# Side-chain replacements in a minibinder against a Streptomyces RICIN domain-containing protein

The starting design is a helical minibinder of 80 residues that sits across strands and loops of its target, a RICIN domain-containing protein from Streptomyces.

Target sequence: MRPNRVKSIGSLTAALGLLLTLMSASPAAAQAPGTRIKNNHSTWCLEIGGWSTSSGTAANQWGCTGGDNQVWVIEQTSELGLARIVNANSGLCLEIADWRKDNGAPVRQWNCTGGLNQRWIVPTSDSINYAPHEIRNANSGLCMEIGGWSTEWGTAASQWQCHGGANQQWNYFHFV

Starting binder: SEEQEKQEDFVDAMREFRALDKAGASPKELKAFIKTLTPEEQALAKAFFQLKGEDLVTWDELFNPKTAGSIFQLLKRAAQ

Structure prediction before any mutation:
Amino acid sequence: MRPNRVKSIGSLTAALGLLLTLMSASPAAAQAPGTRIKNNHSTWCLEIGGWSTSSGTAANQWGCTGGDNQVWVIEQTSELGLARIVNANSGLCLEIADWRKDNGAPVRQWNCTGGLNQRWIVPTSDSINYAPHEIRNANSGLCMEIGGWSTEWGTAASQWQCHGGANQQWNYFHFV
Amino acid sequence: SEEQEKQEDFVDAMREFRALDKAGASPKELKAFIKTLTPEEQALAKAFFQLKGEDLVTWDELFNPKTAGSIFQLLKRAAQ
């Protein structure tokens, strides 16, 4: 028996309490529809790690846990067919940091400002759930990607010149 | 049995992972936790997250004694 795991065995009472809490909790009020955003190369989920609600926290990929920190609300705007992408846990907007237009600029969450660096060019609704697609930043014109074709958990998202590779393509996956 | 013990150890590890995650552990901290698992457990965890990402398994099924065994066997097949 591993020492670290022995500490978690004492949580059987907590696990039972969690199960009772889940059974007694009303179905959460219908949340605004959200989606997982999965990288087409790695198959992992875009997230804000640590369930952070802080502005400036980088987005990264991780194994899909079902947590709200991995749920994104894609809000189409009337402005030029652009969307904003909001983290369901924090309520913050996905952006390219500091209005950067260079390759490698970080993708992060930030206070929703309405700025073009927080606006994203995505396909319209009819095709969005059936094929992988780019997510391009409206300010820079660059593609959101997981760099280096990484399949590692924790790899940060960034922008890069669009090249059509699977690491720059994303699948939306809504709960069925 | 040895198989049952491996199942229980894996389920306990995933329960601890979920608790750390919900407590706000950073990606670095979660990655460090995953590295403490056996190679087999790491492969099973990756399979779980792959299948969960497709909505083919749930946390509740993994933690429910009535279904945990079936999930464990499914993960073993998926990890191969």

Binder residues F17, P27, L30 and K31 gather around target W62, while binder D21 hydrogen-bonds to target W51. Helix 3 lays K46 and F49 against target W153 and Q50 against target W44. Binder E54 and D55 then form salt bridges with target K38 and R36, respectively.

All structures and changes in binding described here are computed, and none is measured. Each candidate is compared with the parent sequence, the best design up to that point.

## 1. F49M

Replacing F49 in helix 3 with methionine improves predicted binding. Both side chains lie against target G63, C64, T65 and W153, so the flexible methionine may simply fit this loop surface better than a rigid ring. The gain comes even though binder I34 loses contact with target W153 and binder K52 loses its backbone hydrogen bond to target R36. M49 is carried forward.

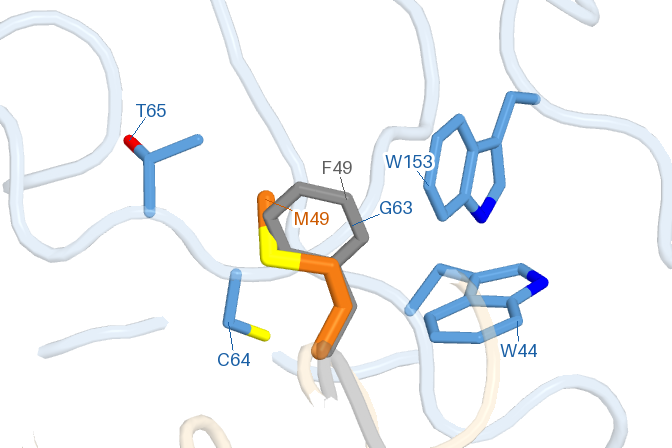
F49M beside target W44, G63, C64, T65 and W153, with the old binder laid onto the new pose, the old side chain gray, the new one orange and target residues blue. Here and below, any dashes link polar atoms that lie close in one sampled model; the text goes by what most predictions agree on, which may be fewer bonds.

## 2. Q50Y

With Q50Y, also in helix 3, the design is predicted to bind better. Glutamine rests against target W44, whereas tyrosine reaches both W44 and T43. Its broad aromatic ring probably covers this strand more fully. Y50 joins the parent sequence.

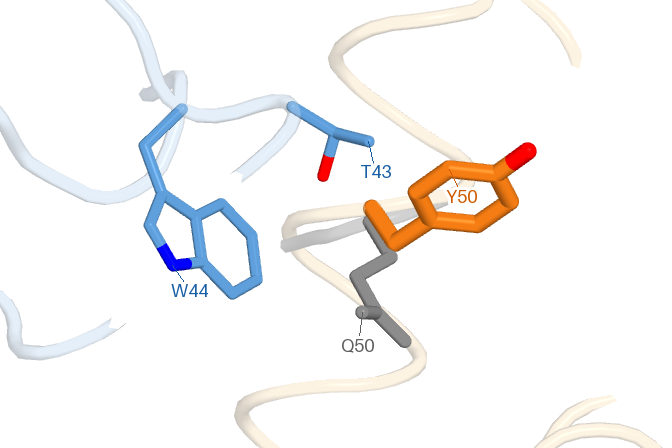
Q50Y with target T43 and W44.

## 3. G53F

G53F brings a large predicted loss. In the parent sequence, this glycine near the end of helix 3 hydrogen-bonds through its backbone to target K38. The candidate cannot be placed reliably on the target, so its contacts are unknown. A likely explanation is that the helix approaches too closely here to leave room for a phenyl ring. Glycine stays.

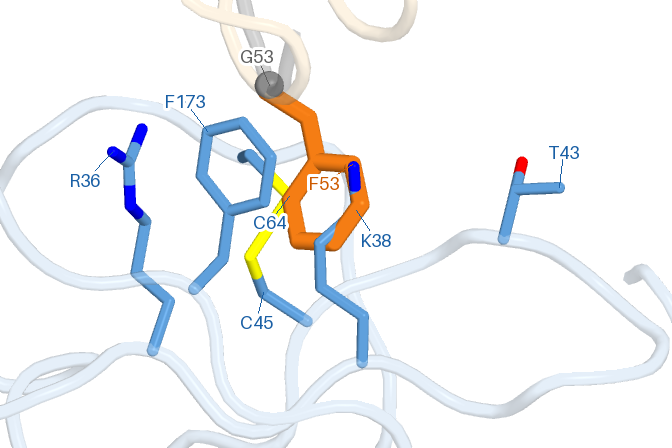
G53F laid onto the earlier design's pose, among target R36, K38, T43, C45, C64 and F173.

## 4. M49F, Y50Q and K52R

Combining M49F, Y50Q and K52R greatly reduces predicted binding. The first two restore the starting residues, giving up contact with target C64 and T43, respectively. Binder K52 only grazes the target, while R52 makes a backbone hydrogen bond to target R36 but also brings positive charge close to that arginine. Undoing two favorable replacements plausibly explains much of the loss, and the share due to R52 cannot be separated. None is kept.

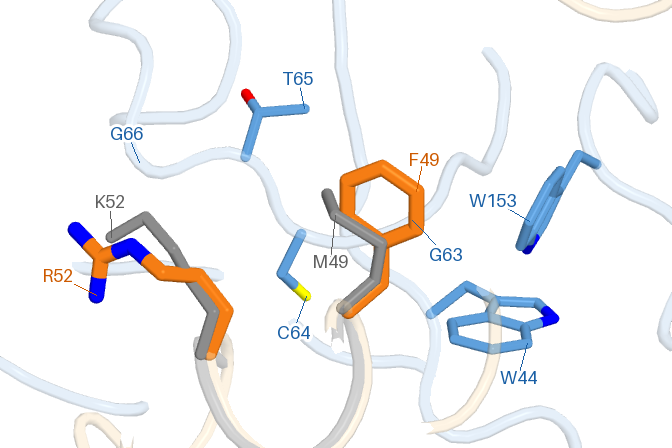
M49F and K52R near target W44, G63, C64, T65, G66 and W153, with the old binder laid onto the new pose.

## 5. K22R, A25L and K66E

Together, K22R, A25L and K66E are expected to help. Before and after, binder position 22 in helix 1 only brushes target W51, loop position 25 only brushes target G50, and loop position 66 has no lasting partner on the target. Elsewhere, binder D21 loses a hydrogen bond to target W51, and binder W59 no longer rests on target T65. These contacts do not explain the gain. All three replacements enter the parent sequence.

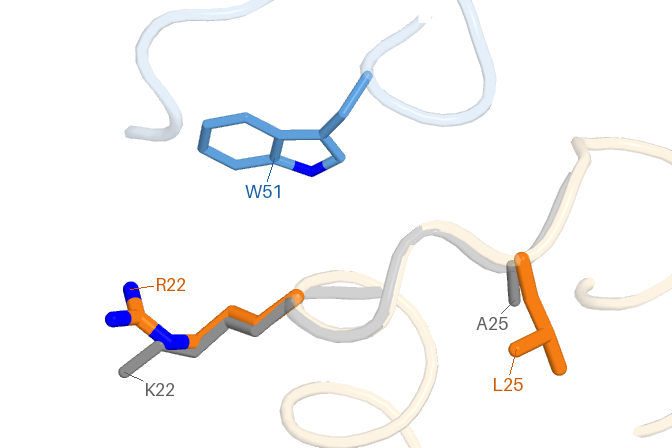
K22R and A25L with target W51.

## 6. M49N

The M49N candidate is predicted to bind worse. Asparagine stays against target G63, C64 and W153 and adds a hydrogen bond to the C64 backbone, but it leaves T65. Among other shifts, binder D21 regains its hydrogen bond to target W51, and binder K52 approaches the similarly charged target R36. Burying a polar amide means stripping away its water, and the new bonds may not repay that cost or replace methionine's nonpolar surface. M49 is retained.

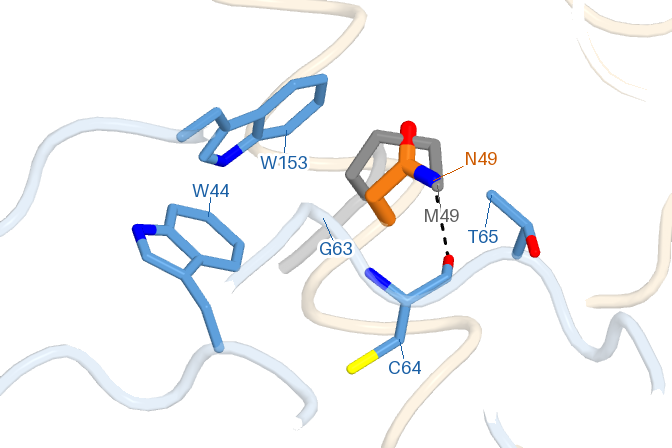
M49N among target W44, G63, C64, T65 and W153.

## 7. M49F and A68N

Pairing M49F with A68N reduces predicted binding. Phenylalanine meets the same target residues as methionine, and position 68 in binder helix 5 makes no persistent contact in either form. Since candidate 1 isolates a preference for methionine, the returning ring is the likelier cause, although an effect of N68 on its own helix remains possible. The parent sequence stands.

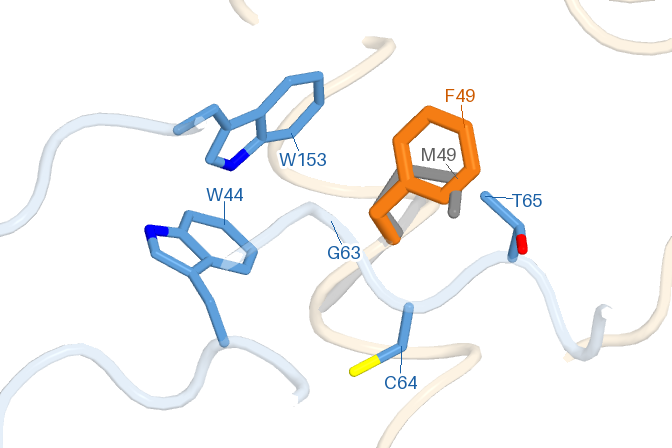
M49F with target W44, G63, C64, T65 and W153, the old binder superimposed on the new pose.

## 8. F17V, S26H and G53Y

F17V, S26H and G53Y together are expected to hurt binding severely. In the parent sequence, F17 leans on target W62, S26 skims target G50, and the G53 backbone bonds to target K38. No dependable arrangement of the new complex emerges. The resemblance to G53F suggests that a ring at position 53 is again the obstacle, though shrinking F17 could add to the loss. The candidate is dropped.

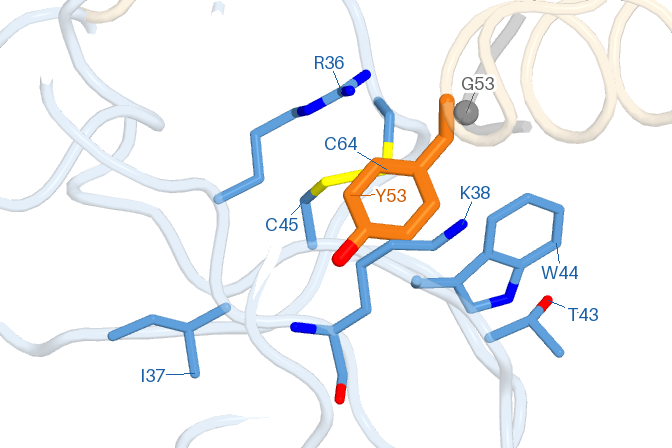
G53Y laid onto the earlier design's pose, with target R36, I37, K38, T43, W44, C45 and C64.

## 9. F17Y

F17Y in helix 1 leaves predicted binding essentially unchanged. Tyrosine, with its added hydroxyl, hydrogen-bonds to target W62 where phenylalanine makes a nonpolar contact, and binder M49 loses touch with target C64. The new bond may roughly offset what is given up. F17 remains in the parent sequence.

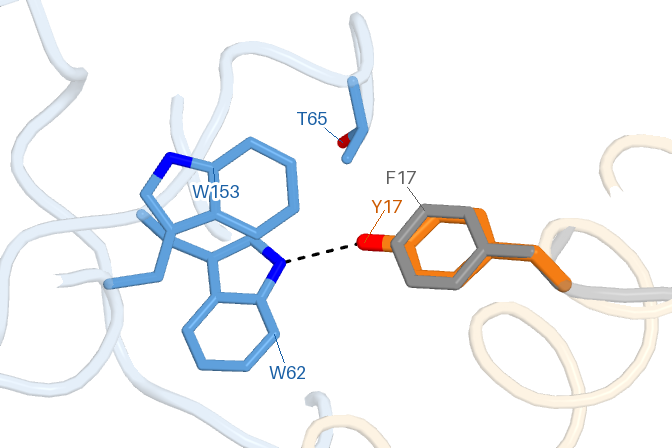
F17Y near target W62, T65 and W153, with the old binder laid onto the new pose.

## 10. G24Q, P27I and K46L

The combination of G24Q, P27I and K46L is predicted to bind far worse. Q24 settles against target W51, which the loop glycine hardly reaches. I27 keeps proline's contacts with target G49 and W62 and adds N60 and G154, while L46 touches target W44 as well as W153.

These added contacts do not account for the loss. Glycine in a loop and proline at the start of a helix often support the local backbone shape, so replacing them may strain the binder, but no replacement is tested alone. All are set aside.

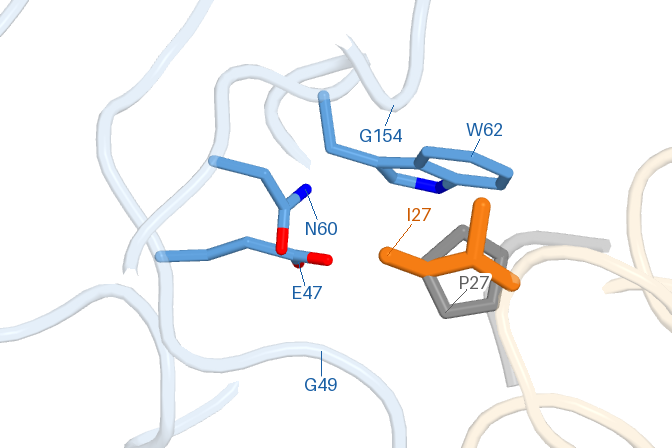
P27I with target E47, G49, N60, W62 and G154, the old binder superimposed on the new pose.

## 11. M49F and G53K

M49F with G53K produces a large predicted loss. K53 preserves the backbone bond to target K38, hydrogen-bonds to T43 and presses against T43, W44 and C64. Meanwhile, binder positions 46, 49 and 50 lose contact with target W153, G63 and T43, respectively. Making room for lysine may displace helix 3, compounding the return of the less favorable phenylalanine. Neither replacement is adopted.

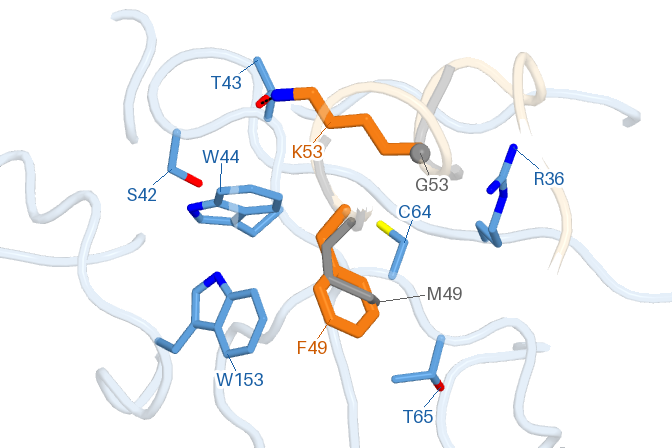
M49F and G53K among target R36, S42, T43, W44, C64, T65 and W153, with the old binder laid onto the new pose.

## 12. A45L and K52R

With A45L and K52R in helix 3, predicted binding is improved. Leucine lies against target W153, which alanine scarcely reaches. Arginine gives up lysine's contact with target T65 and sits near the positive charge of target R36, and binder M49 loses contact with target C64. Covering the tryptophan with leucine seems the more plausible source of the gain, but the two effects are not isolated. Both replacements are carried forward.

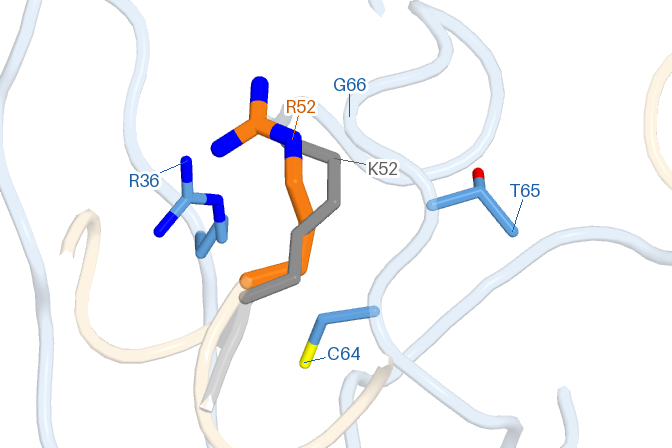
K52R with target R36, C64, T65 and G66.

## 13. R22E, L45Y and R52N

Introducing R22E, L45Y and R52N sharply reduces predicted binding. Binder position 22 stays at the fringe of target W51. Y45 keeps the contact with target W153 and hydrogen-bonds to W62, while N52 exchanges the charge conflict with target R36 for a backbone hydrogen bond.

Although binder F17 and I34 also gain contacts, M49 parts from target W153 and Y50 from target W44. The bulkier Y45 may unseat helix 3 from these tryptophans, though the other replacements could contribute. The parent sequence is kept.

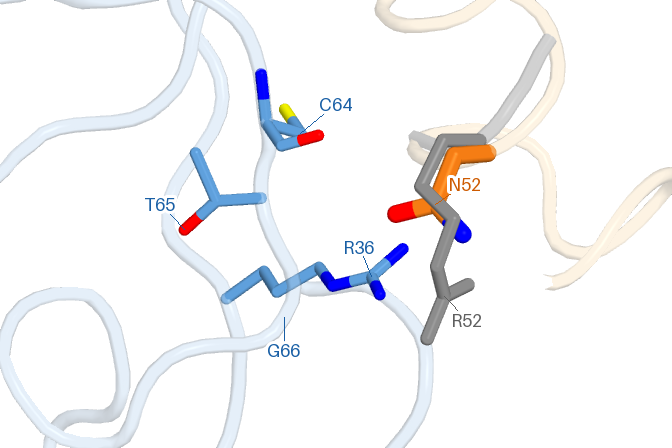
R52N with target R36, C64, T65 and G66.

## 14. D21M, G24S and E54W

A candidate carrying D21M, G24S and E54W is predicted to bind much worse. In the parent sequence, D21 makes a backbone hydrogen bond to target W51, G24 lightly touches target G50 and W51, and E54 pairs with target K38. The candidate's placement is too uncertain to assign contacts. Tryptophan cannot form the salt bridge, which offers one explanation, and losing the loop glycine offers another. None is retained.

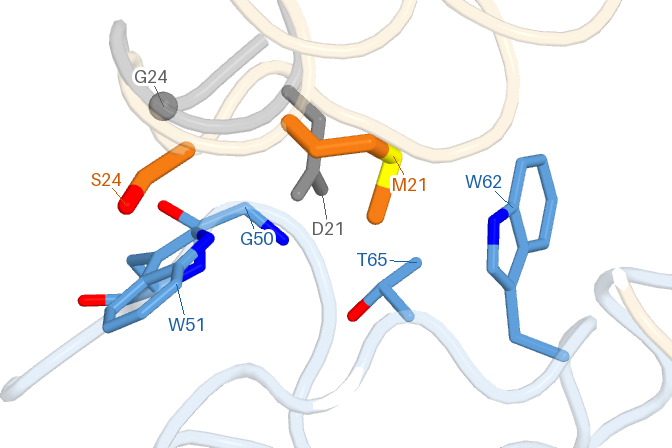
D21M and G24S laid onto the earlier design's pose, near target G50, W51, W62 and T65.

## 15. K46I and M49V

K46I together with M49V is expected to hurt binding. Binder position 46 moves from target W153 to W44. V49 keeps target G63 and W153 and gains W44, but loses T65. Valine may be too short to span the site, and both new residues branch near the backbone, which tends to suit helices poorly. The pair is not carried forward.

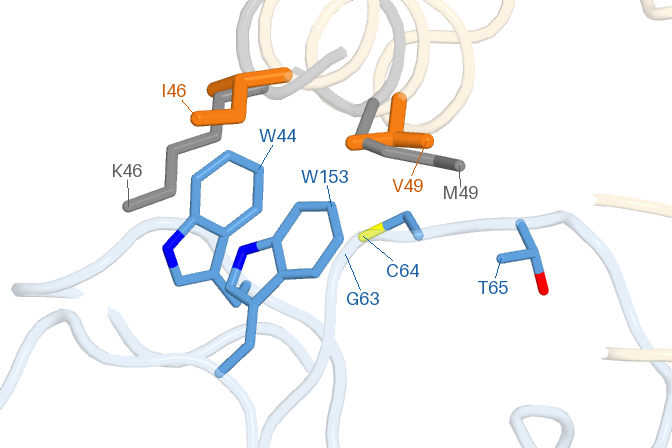
M49V and K46I with target W44, G63, C64, T65 and W153.

## The final design and what the target favors

The best design overall is candidate 12: SEEQEKQEDFVDAMREFRALDRAGLSPKELKAFIKTLTPEEQALLKAFMYLRGEDLVTWDELFNPETAGSIFQLLKRAAQ

It carries K22R, A25L, A45L, F49M, Q50Y, K52R and K66E. It is predicted to bind far better than the starting design, and its interface is modelled with confidence.

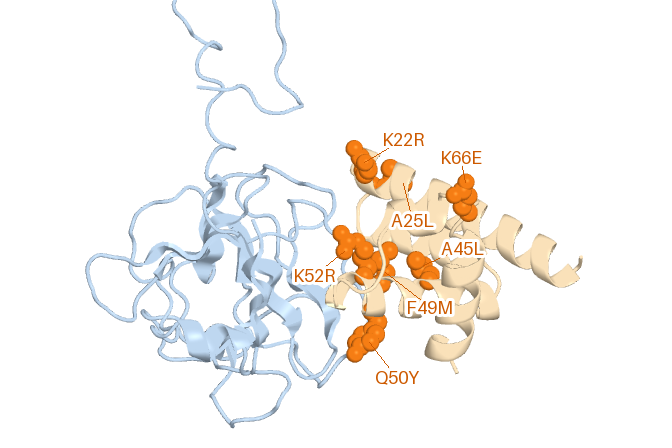
The whole final complex, with the target pale blue, the binder pale orange and side chains that differ from the start shown as orange spheres.

The predictions favor a binder that covers the target's tryptophans while keeping helix 3 close to the surface. The clearest preferences are flexible, nonpolar methionine at binder position 49, against target G63, T65 and W153, and tyrosine at 50, over target T43 and W44. Glycine is favored at 53, where its backbone bonds to target R36 and K38. Leucine at 45 appears to suit target W153, although its gain is shared with K52R.

Around this core, binder P27, L30 and K31 cover target W62, and I34 and K46 meet target W153. Binder K31, E54 and D55 supply charges complementary to target E152, K38 and R36, respectively. These roles rest on modelled contacts, since none of these residues is replaced alone. Binder position 17 accepts either phenylalanine or tyrosine.

The predictions disfavor large side chains at binder position 53 and phenylalanine or asparagine at 49. With less certainty about the cause, they also disfavor combinations that remove G24, P27, K46 or E54, or that introduce Y45 or V49. Added contacts are a poor guide on their own, especially when helix 3 gives up its existing ones with target W44 and W153.